Engineer: The target is a DUF1857 domain-containing protein from Betaproteobacteria, possibly just one domain of it, and the binder is a 66-residue minibinder.

Target sequence: MRFEHLVEVNDPDNPLAFTLEREHLWAGLMARVEDSVPFLPGMVECRILSREAGAVERLLVFGAAEVRDRASYVEAEWVCFETRRTAQHAGGSLTIRIEEPEAGRLFLRFTYETSFAEPGDDPEAVAYVDYIRAAYHAADLDTLAVIRELAMARATH

Starting binder: MSEEEELIEKLKKAAIYLLKKHFGDSDPEDNYDLYAFKELMKEAFEENNVSTLATLIYLFPFLIKR

Predicted complex (target, then binder):
Amino acid sequence: MRFEHLVEVNDPDNPLAFTLEREHLWAGLMARVEDSVPFLPGMVECRILSREAGAVERLLVFGAAEVRDRASYVEAEWVCFETRRTAQHAGGSLTIRIEEPEAGRLFLRFTYETSFAEPGDDPEAVAYVDYIRAAYHAADLDTLAVIRELAMARATH
Amino acid sequence: MSEEEELIEKLKKAAIYLLKKHFGDSDPEDNYDLYAFKELMKEAFEENNVSTLATLIYLFPFLIKR
């Protein structure tokens, strides 16, 4: 099942908030690549296993569970976190893309490719998909919040 | 209060659904990582830890077999 969430980065209704630029978003996404622990509550370790141009292999630890993924990216455009399909794991991906459809209006597009089955017309399955989508939206907003905190910590006034 | 409370309720319902669907008849020896993940999800559920529960639900489909 595929999920997509488009988040406007800066709140036009709050002009006093620190304005994030593409550079801030990219630095935040790379921070998530280098160490996802601040971004994903419950993760206790994020370790780079190997590096190549435009990609890294990683080990992610959640309690006793371990997950390997591959983070690949194009500078200032997008990052993709892909979990390999194995005998133990179904696999999937998250792509986060920086979009600027109008000058000064920045968005992050979160696109998930998951193993969840489509609910069809079963009302119970549809309701649980909506609950799962709420979890994805909360995680996406948490990612933007961490990016904002990192950018604000580096800024001087 | 009510927005965060509404969110945690949705997340708990999603967690119960995923746990019942995947572990009701499953053998944990077939997927050690998913069993360990289940224990984390139960802890976050009991603690009303919104952010941790959301993250674990988010990652769940990458860890399950179809």
């Amino acid at each position: 099942m595929r999920f997509e969430h488009l988040v406007e980065v800066n709140d036009p209704d709050n002009p006093l908030a620190f304005t994030l630029e593409r550079e801030h978003l990219w630095a935040g996404l790379m921070a998530r690549v280098e160490d996802s622990v601040p971004f994903l509550p419950g993760m206790v370790e994020c370790r780079i296993l190997s590096r190549e141009a435009g990609a890294v292999e990683r080990l992610l630890v959640f309690g006793a569970a371990e997950v390997r993924d591959r983070a690949s990216y194009v500078e200032a455009e997008w990052v993709c976190f892909e979990t390999r399909r194995t005998a133990q794991h179904a696999g999937g991906s998250l792509t986060i893309r920086i979009e600027e459809p109008e000058a000064g209006r920045l968005f992050l597009r979160f696109t998930y490719e998951t193993s969840f089955a489509e609910p069809g017309d079963d009302p119970e399955a549809v309701a649980y998909v909506d609950y799962i989508r709420a979890a994805y939206h909360a995680a996406d907003l948490d990612t933007l919040a961490v990016i904002r905190e990192l950018a604000m910590a580096r800024a001087t006034h | 209060m009510s927005e965060e409370e509404e969110l945690i309720e949705k997340l708990k319902k999603a967690a119960i659904y995923l746990l019942k669907k995947h572990f009701g008849d499953s053998d944990p020896e077939d997927n050690y990582d998913l069993y360990a993940f289940k224990e984390l999800m139960k802890e976050a559920f009991e603690e009303n830890n919104v952010s941790t529960l959301a993250t674990l639900i988010y990652l769940f489909p990458f860890l399950i077999k179809r």

What does the site look like?

Analyst: The target offers a helical face including Y128, Y131, I132 and A135, strands carrying F62, A65 and T83, and loops around P41, H89 and F116. The binder meets these with three helices and adjoining loops. All structures and binding outcomes here are computed, with no experiment behind them.

Engineer: Each round swaps binder residues in the working design, the best so far. Tell me whether N31A/D33E/T55L affects binding.

Analyst: It seems to: predicted binding weakens, and the swaps are dropped. Originally, loop residue N31 hydrogen-bonds to target Q88, D33 in helix 2 to target E66 and H89, and T55 in helix 3 touches target L40. The variant has no reliable placement, so no single swap can be blamed.

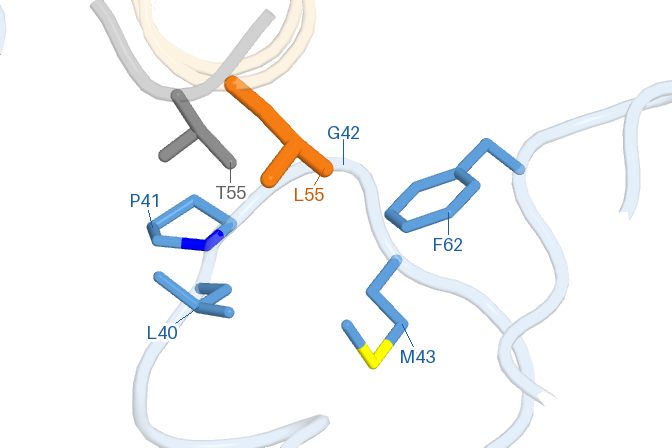
T55L near target L40, P41 and F62, with the old side chain gray, the new one orange and target residues blue. Each close-up shows one of several predicted models, with close polar atoms joined by dashes; the text counts only contacts that most of the models share.

Engineer: Does T52P weaken or strengthen the grip?

Analyst: It weakens the predicted grip greatly, so threonine stays. T52, early in helix 3, rests against target P41, whereas the proline variant cannot be docked with confidence. Proline lacks a backbone amide hydrogen and may distort the helix here.

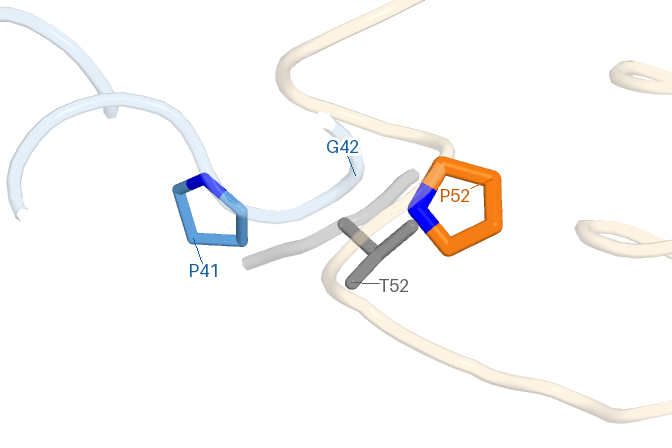
T52P beside target P41 and G42.

Engineer: Is Y32N/D33S a help, a hindrance or neither?

Analyst: Neither, by prediction, and the pair is left out. Y32 only grazes target A64, and asparagine finds no lasting partner. S33 still touches target A65 but loses the aspartate's hydrogen bonds, suggesting that they are dispensable.

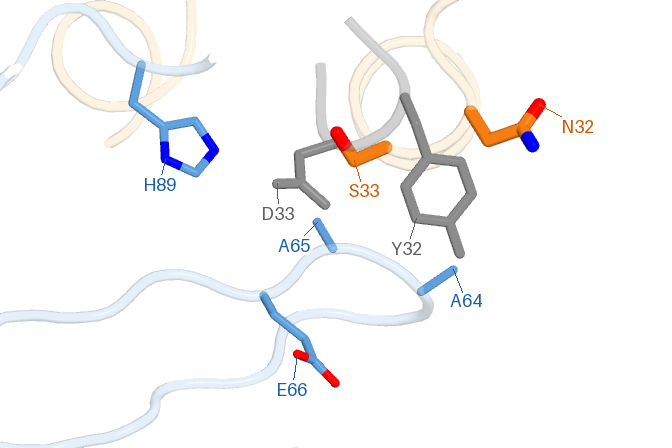
Y32N/D33S near target A64, A65, E66 and H89.

Engineer: And Y32H: tighter, looser or the same?

Analyst: The same in the model, so tyrosine remains. Either ring just brushes target A64, as fits a position at the interface's edge.

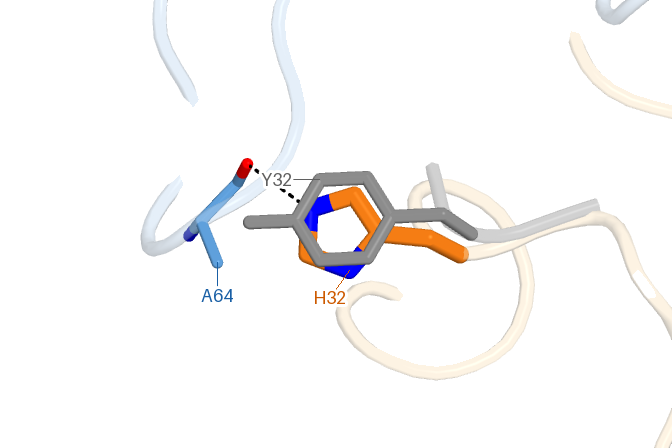
Y32H beside target A64.

Engineer: Does L11A/L40V affect binding?

Analyst: It appears to: computed binding weakens, and both leucines stay. Binder L11 in helix 1 meets target A135, and binder L40 in helix 2 meets target F62 and G63. Shortening both may leave hydrophobic gaps, but the variant's position is too uncertain to tell.

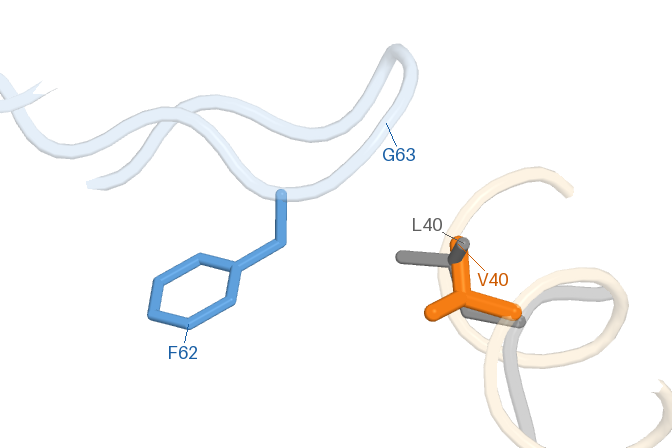
The binder's L40V near target F62 and G63.

Engineer: Which way does L11Y/A36Q move the grip?

Analyst: The predicted grip weakens, so neither is adopted. L11 faces target A135, and A36 in helix 2 lies against target A64 and A65. Larger side chains could crowd these close fits, though no trustworthy complex emerges to show it, and the two effects cannot be separated.

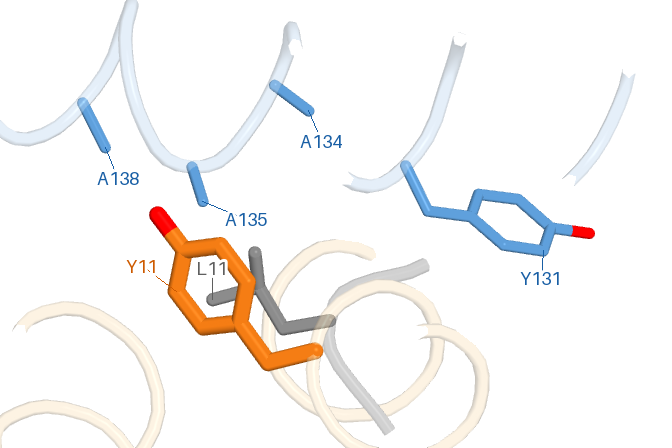
L11Y near target Y131, A134, A135 and A138.

Engineer: Does A54L help or hinder?

Analyst: Neither, really, in the prediction, and alanine stays. From helix 3, leucine keeps the contact with target A135 and reaches A138 too. Elsewhere, binder K10 gains a salt bridge to target D130 while binder I57 leaves target A135, so gains and losses may cancel.

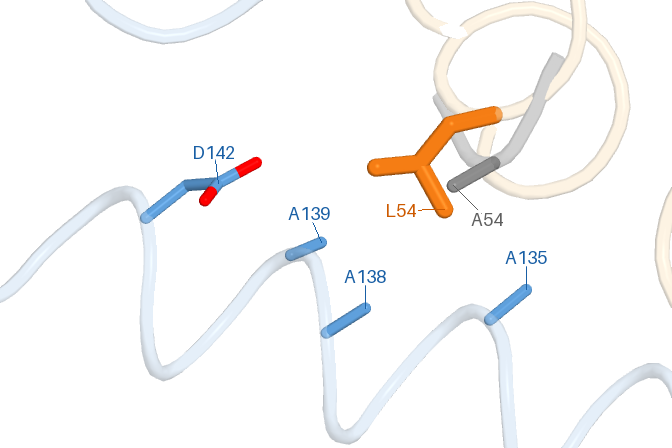
A54L facing target A135, A138, A139 and D142.

Engineer: Your verdict on L59Y: tighter, looser or the same?

Analyst: Much tighter, as modelled, and it joins the working design. From helix 3, leucine reaches only target F62, while tyrosine spans target L40, L60 and F62. The larger ring probably fills this hydrophobic patch better. Binder T55 also gains a hydrogen bond to the backbone of target P41.

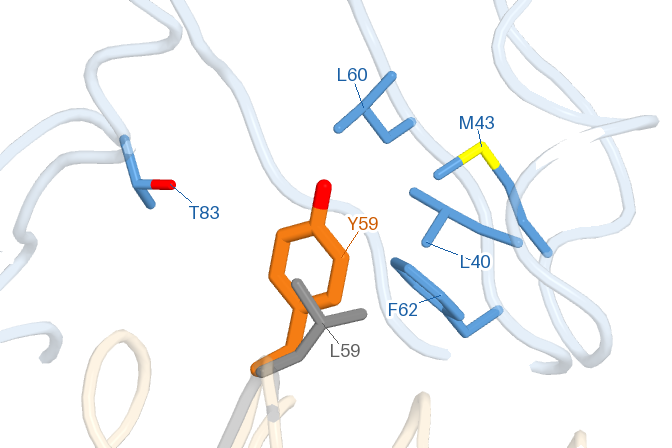
L59Y among target L40, M43, L60 and F62.

Engineer: Tell me whether D33T changes binding.

Analyst: It isn't predicted to, so aspartate remains. Threonine touches target H89 but gives up the hydrogen bonds to it and to target E66. Binder N31 now bonds to that histidine, perhaps compensating.

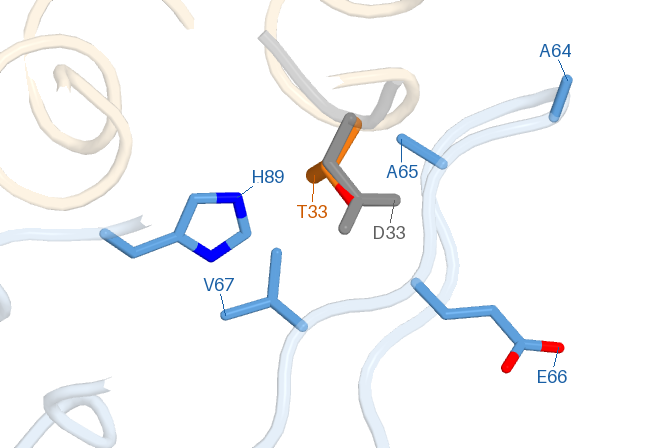
D33T near target A65, E66 and H89.

Engineer: Does the binder's F62H strengthen or weaken its grip?

Analyst: It weakens the computed grip, so phenylalanine stays. That helix 3 residue lies against target T83, G91, G92 and T114, with backbone hydrogen bonds to target A90 and G91. Histidine hydrogen-bonds to target T83 and touches V67, but loses those backbone bonds. A nonpolar ring seems better suited to this surface.

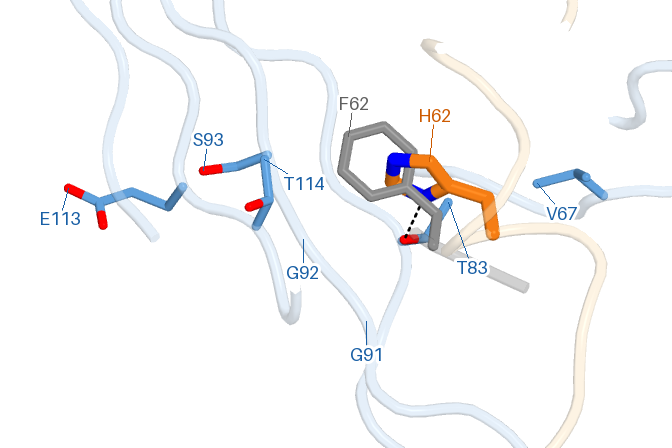
The binder's F62H near target V67, T83, G91, G92 and T114.

Engineer: Is I8L a help or a hindrance?

Analyst: A predicted help, and it is carried forward. Neither residue keeps contact with the target from this spot in helix 1, so the contacts don't explain the gain. Leucine generally favors helices more than isoleucine does, which might steady the binder.

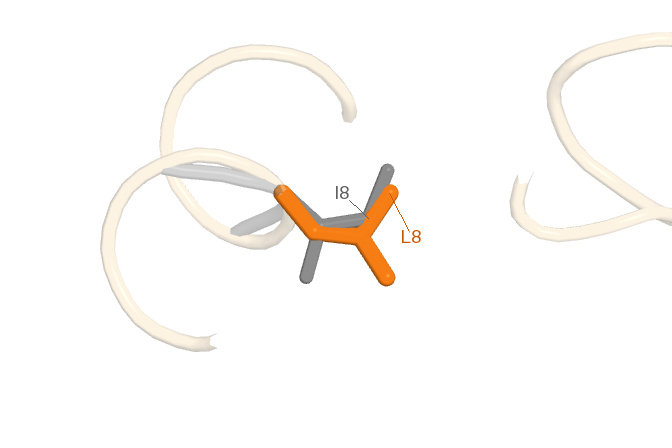
I8L, with no target residue close enough to draw.

Engineer: With A36G, is binding tighter, looser or the same?

Analyst: Far looser in the prediction, so alanine stays. Its methyl group nestles against target A64 and A65, and glycine loses that fit. Binder N31 and D33 also lose hydrogen bonds to the backbone of target Q88 and E66. Glycine's flexibility may unsettle this whole stretch.

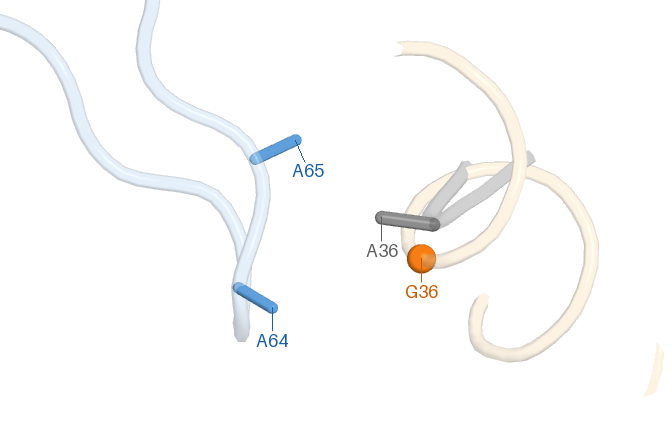
A36G beside target A64 and A65.

Engineer: Does Y58I affect binding?

Analyst: Predicted binding appears unchanged, and the working design stands. In helix 3, tyrosine hydrogen-bonds to target R32 and contacts target Y112, Y136 and A139. Isoleucine settles against target A135 and Y136 instead, so a smaller hydrophobic residue apparently suffices.

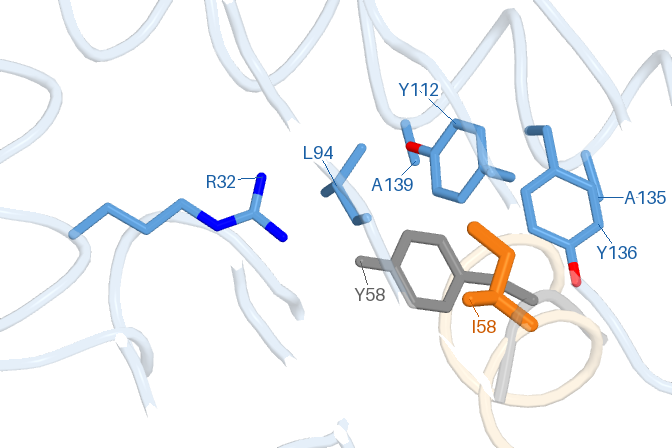
Y58I near target R32, Y112, A135 and Y136.

Engineer: Does Y58I/P61I weaken or strengthen the grip?

Analyst: It strengthens the modelled grip, and both swaps are kept. I58 again meets target A135 and Y136. Late in helix 3, P61 touches target T114 and F116 and makes a backbone hydrogen bond to S115, whereas I61 lies against target F116 and I132. Binder Y17 also gains hydrogen bonds to target D122 and A125. Since Y58I alone is neutral, P61I looks responsible, at least in this pairing, perhaps by fitting its nonpolar neighbors better.

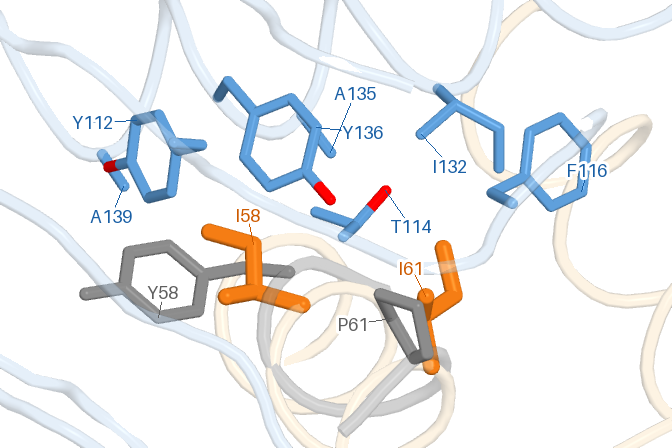
Y58I/P61I near target F116, I132, A135 and Y136.

Engineer: Your verdict on E9F: help, hindrance or neither?

Analyst: Neither, according to the prediction, so glutamate remains. Neither side chain engages the target from this helix 1 position, so the ring seems to have nothing there to bury itself against.

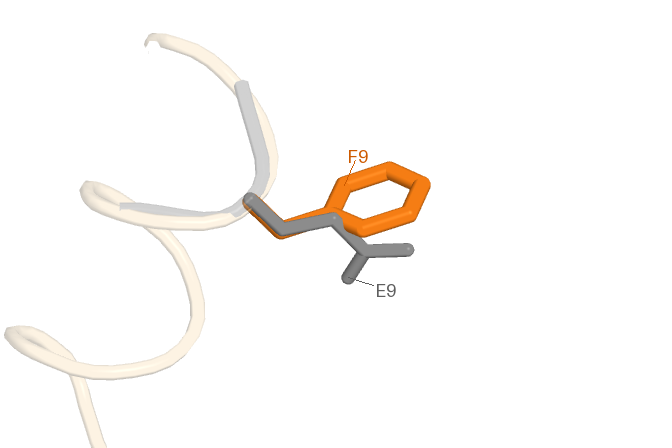
E9F, with no target residue near enough to show.

Engineer: Is F37M tighter, looser or the same?

Analyst: The same, as computed, so the working design is unchanged. Both side chains reach from helix 2 to target F62 and A65. Flexible, nonpolar methionine apparently covers that surface as well as the ring does.

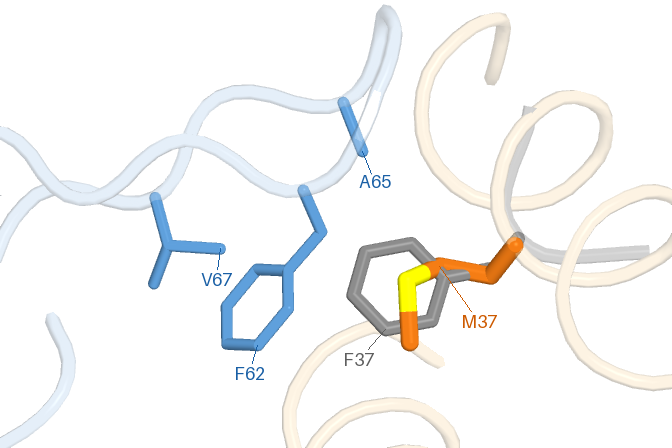
F37M near target F62, A65 and V67.

Engineer: Tell me whether S51K/T55V affects binding.

Analyst: It isn't expected to, and the pair is set aside. In helix 3, K51 turns serine's hydrogen bond with target D142 into a salt bridge. V55 still touches target L40 but loses contact with target F62 and, lacking a hydroxyl, the hydrogen bond to target P41. These changes may offset each other.

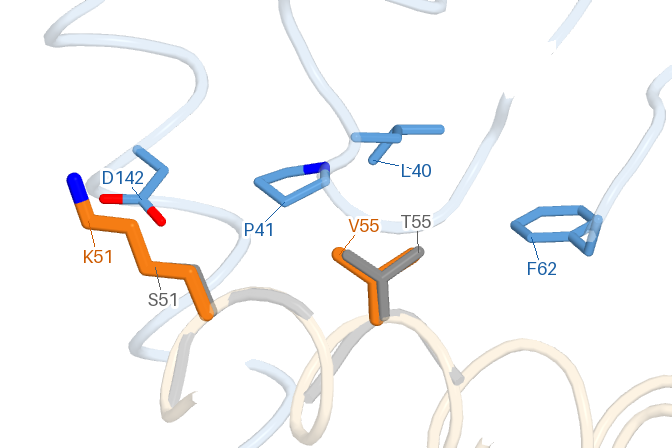
S51K/T55V near target L40, P41, F62 and D142.

Engineer: Does F37M/S51K/I64A weaken or strengthen the grip?

Analyst: It strengthens the predicted grip, and all three are kept. M37 holds the contacts with target F62 and A65, and K51 forms the salt bridge to target D142. In the tail, I64 only skims the target, whereas A64 makes a backbone hydrogen bond to target A90, and binder K65 gains one to target Q88. A smaller side chain may let the backbones pair more closely. F37M alone is neutral, but the other two never appear alone, so the credit stays with the combination.

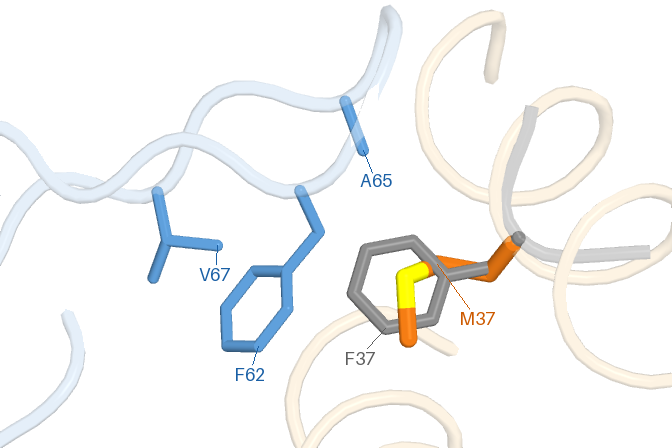
F37M against target F62, A65 and V67.

Engineer: Which design comes out best overall?

Analyst: That one, carrying I8L/F37M/S51K/Y58I/L59Y/P61I/I64A. It has a confidently modelled interface and is predicted to bind far better than the start.

Final binder: MSEEEELLEKLKKAAIYLLKKHFGDSDPEDNYDLYAMKELMKEAFEENNVKTLATLIIYFIFLAKR

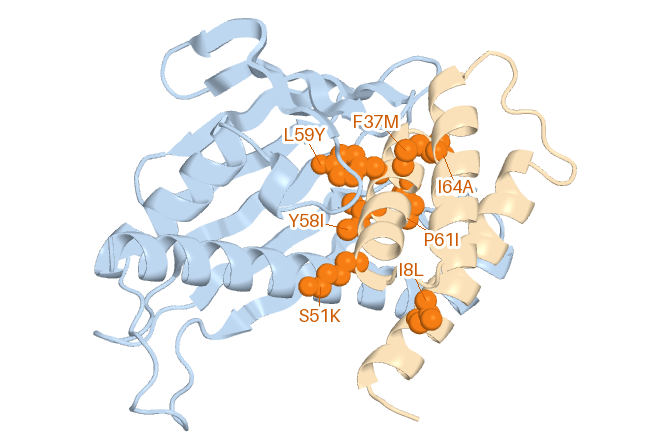
The final complex, with the target pale blue, the binder pale orange and side chains that differ from the start as orange spheres.

Engineer: So what does this target want from a binder?

Analyst: The predictions favor close hydrophobic packing, especially from helix 3. They point to tyrosine at binder position 59 for the target's L40, L60 and F62 patch, phenylalanine at 62 over target G91 and G92, and isoleucine at 61, alongside I58, against target F116 and I132. Binder position 36 suits alanine, while 37 accepts phenylalanine or methionine. Helix 1 covers the target's helical face with residues including L11 and Y17, and leucine is preferred at 8 despite making no lasting contact.

Around that core, the best model has binder K51 paired with target D142, T55 hydrogen-bonded to target P41, and a tail with alanine at 64 pairing backbones with the target's Q88 to A90 loop, though their separate worth is unknown. Binder positions 9, 32 and 54 tolerate the swaps tried, and 33 accepts threonine.

In the binder, the predictions argue against glycine at 36, proline at 52 and histidine at 62, and more tentatively against resizing L11, which is changed only alongside other swaps.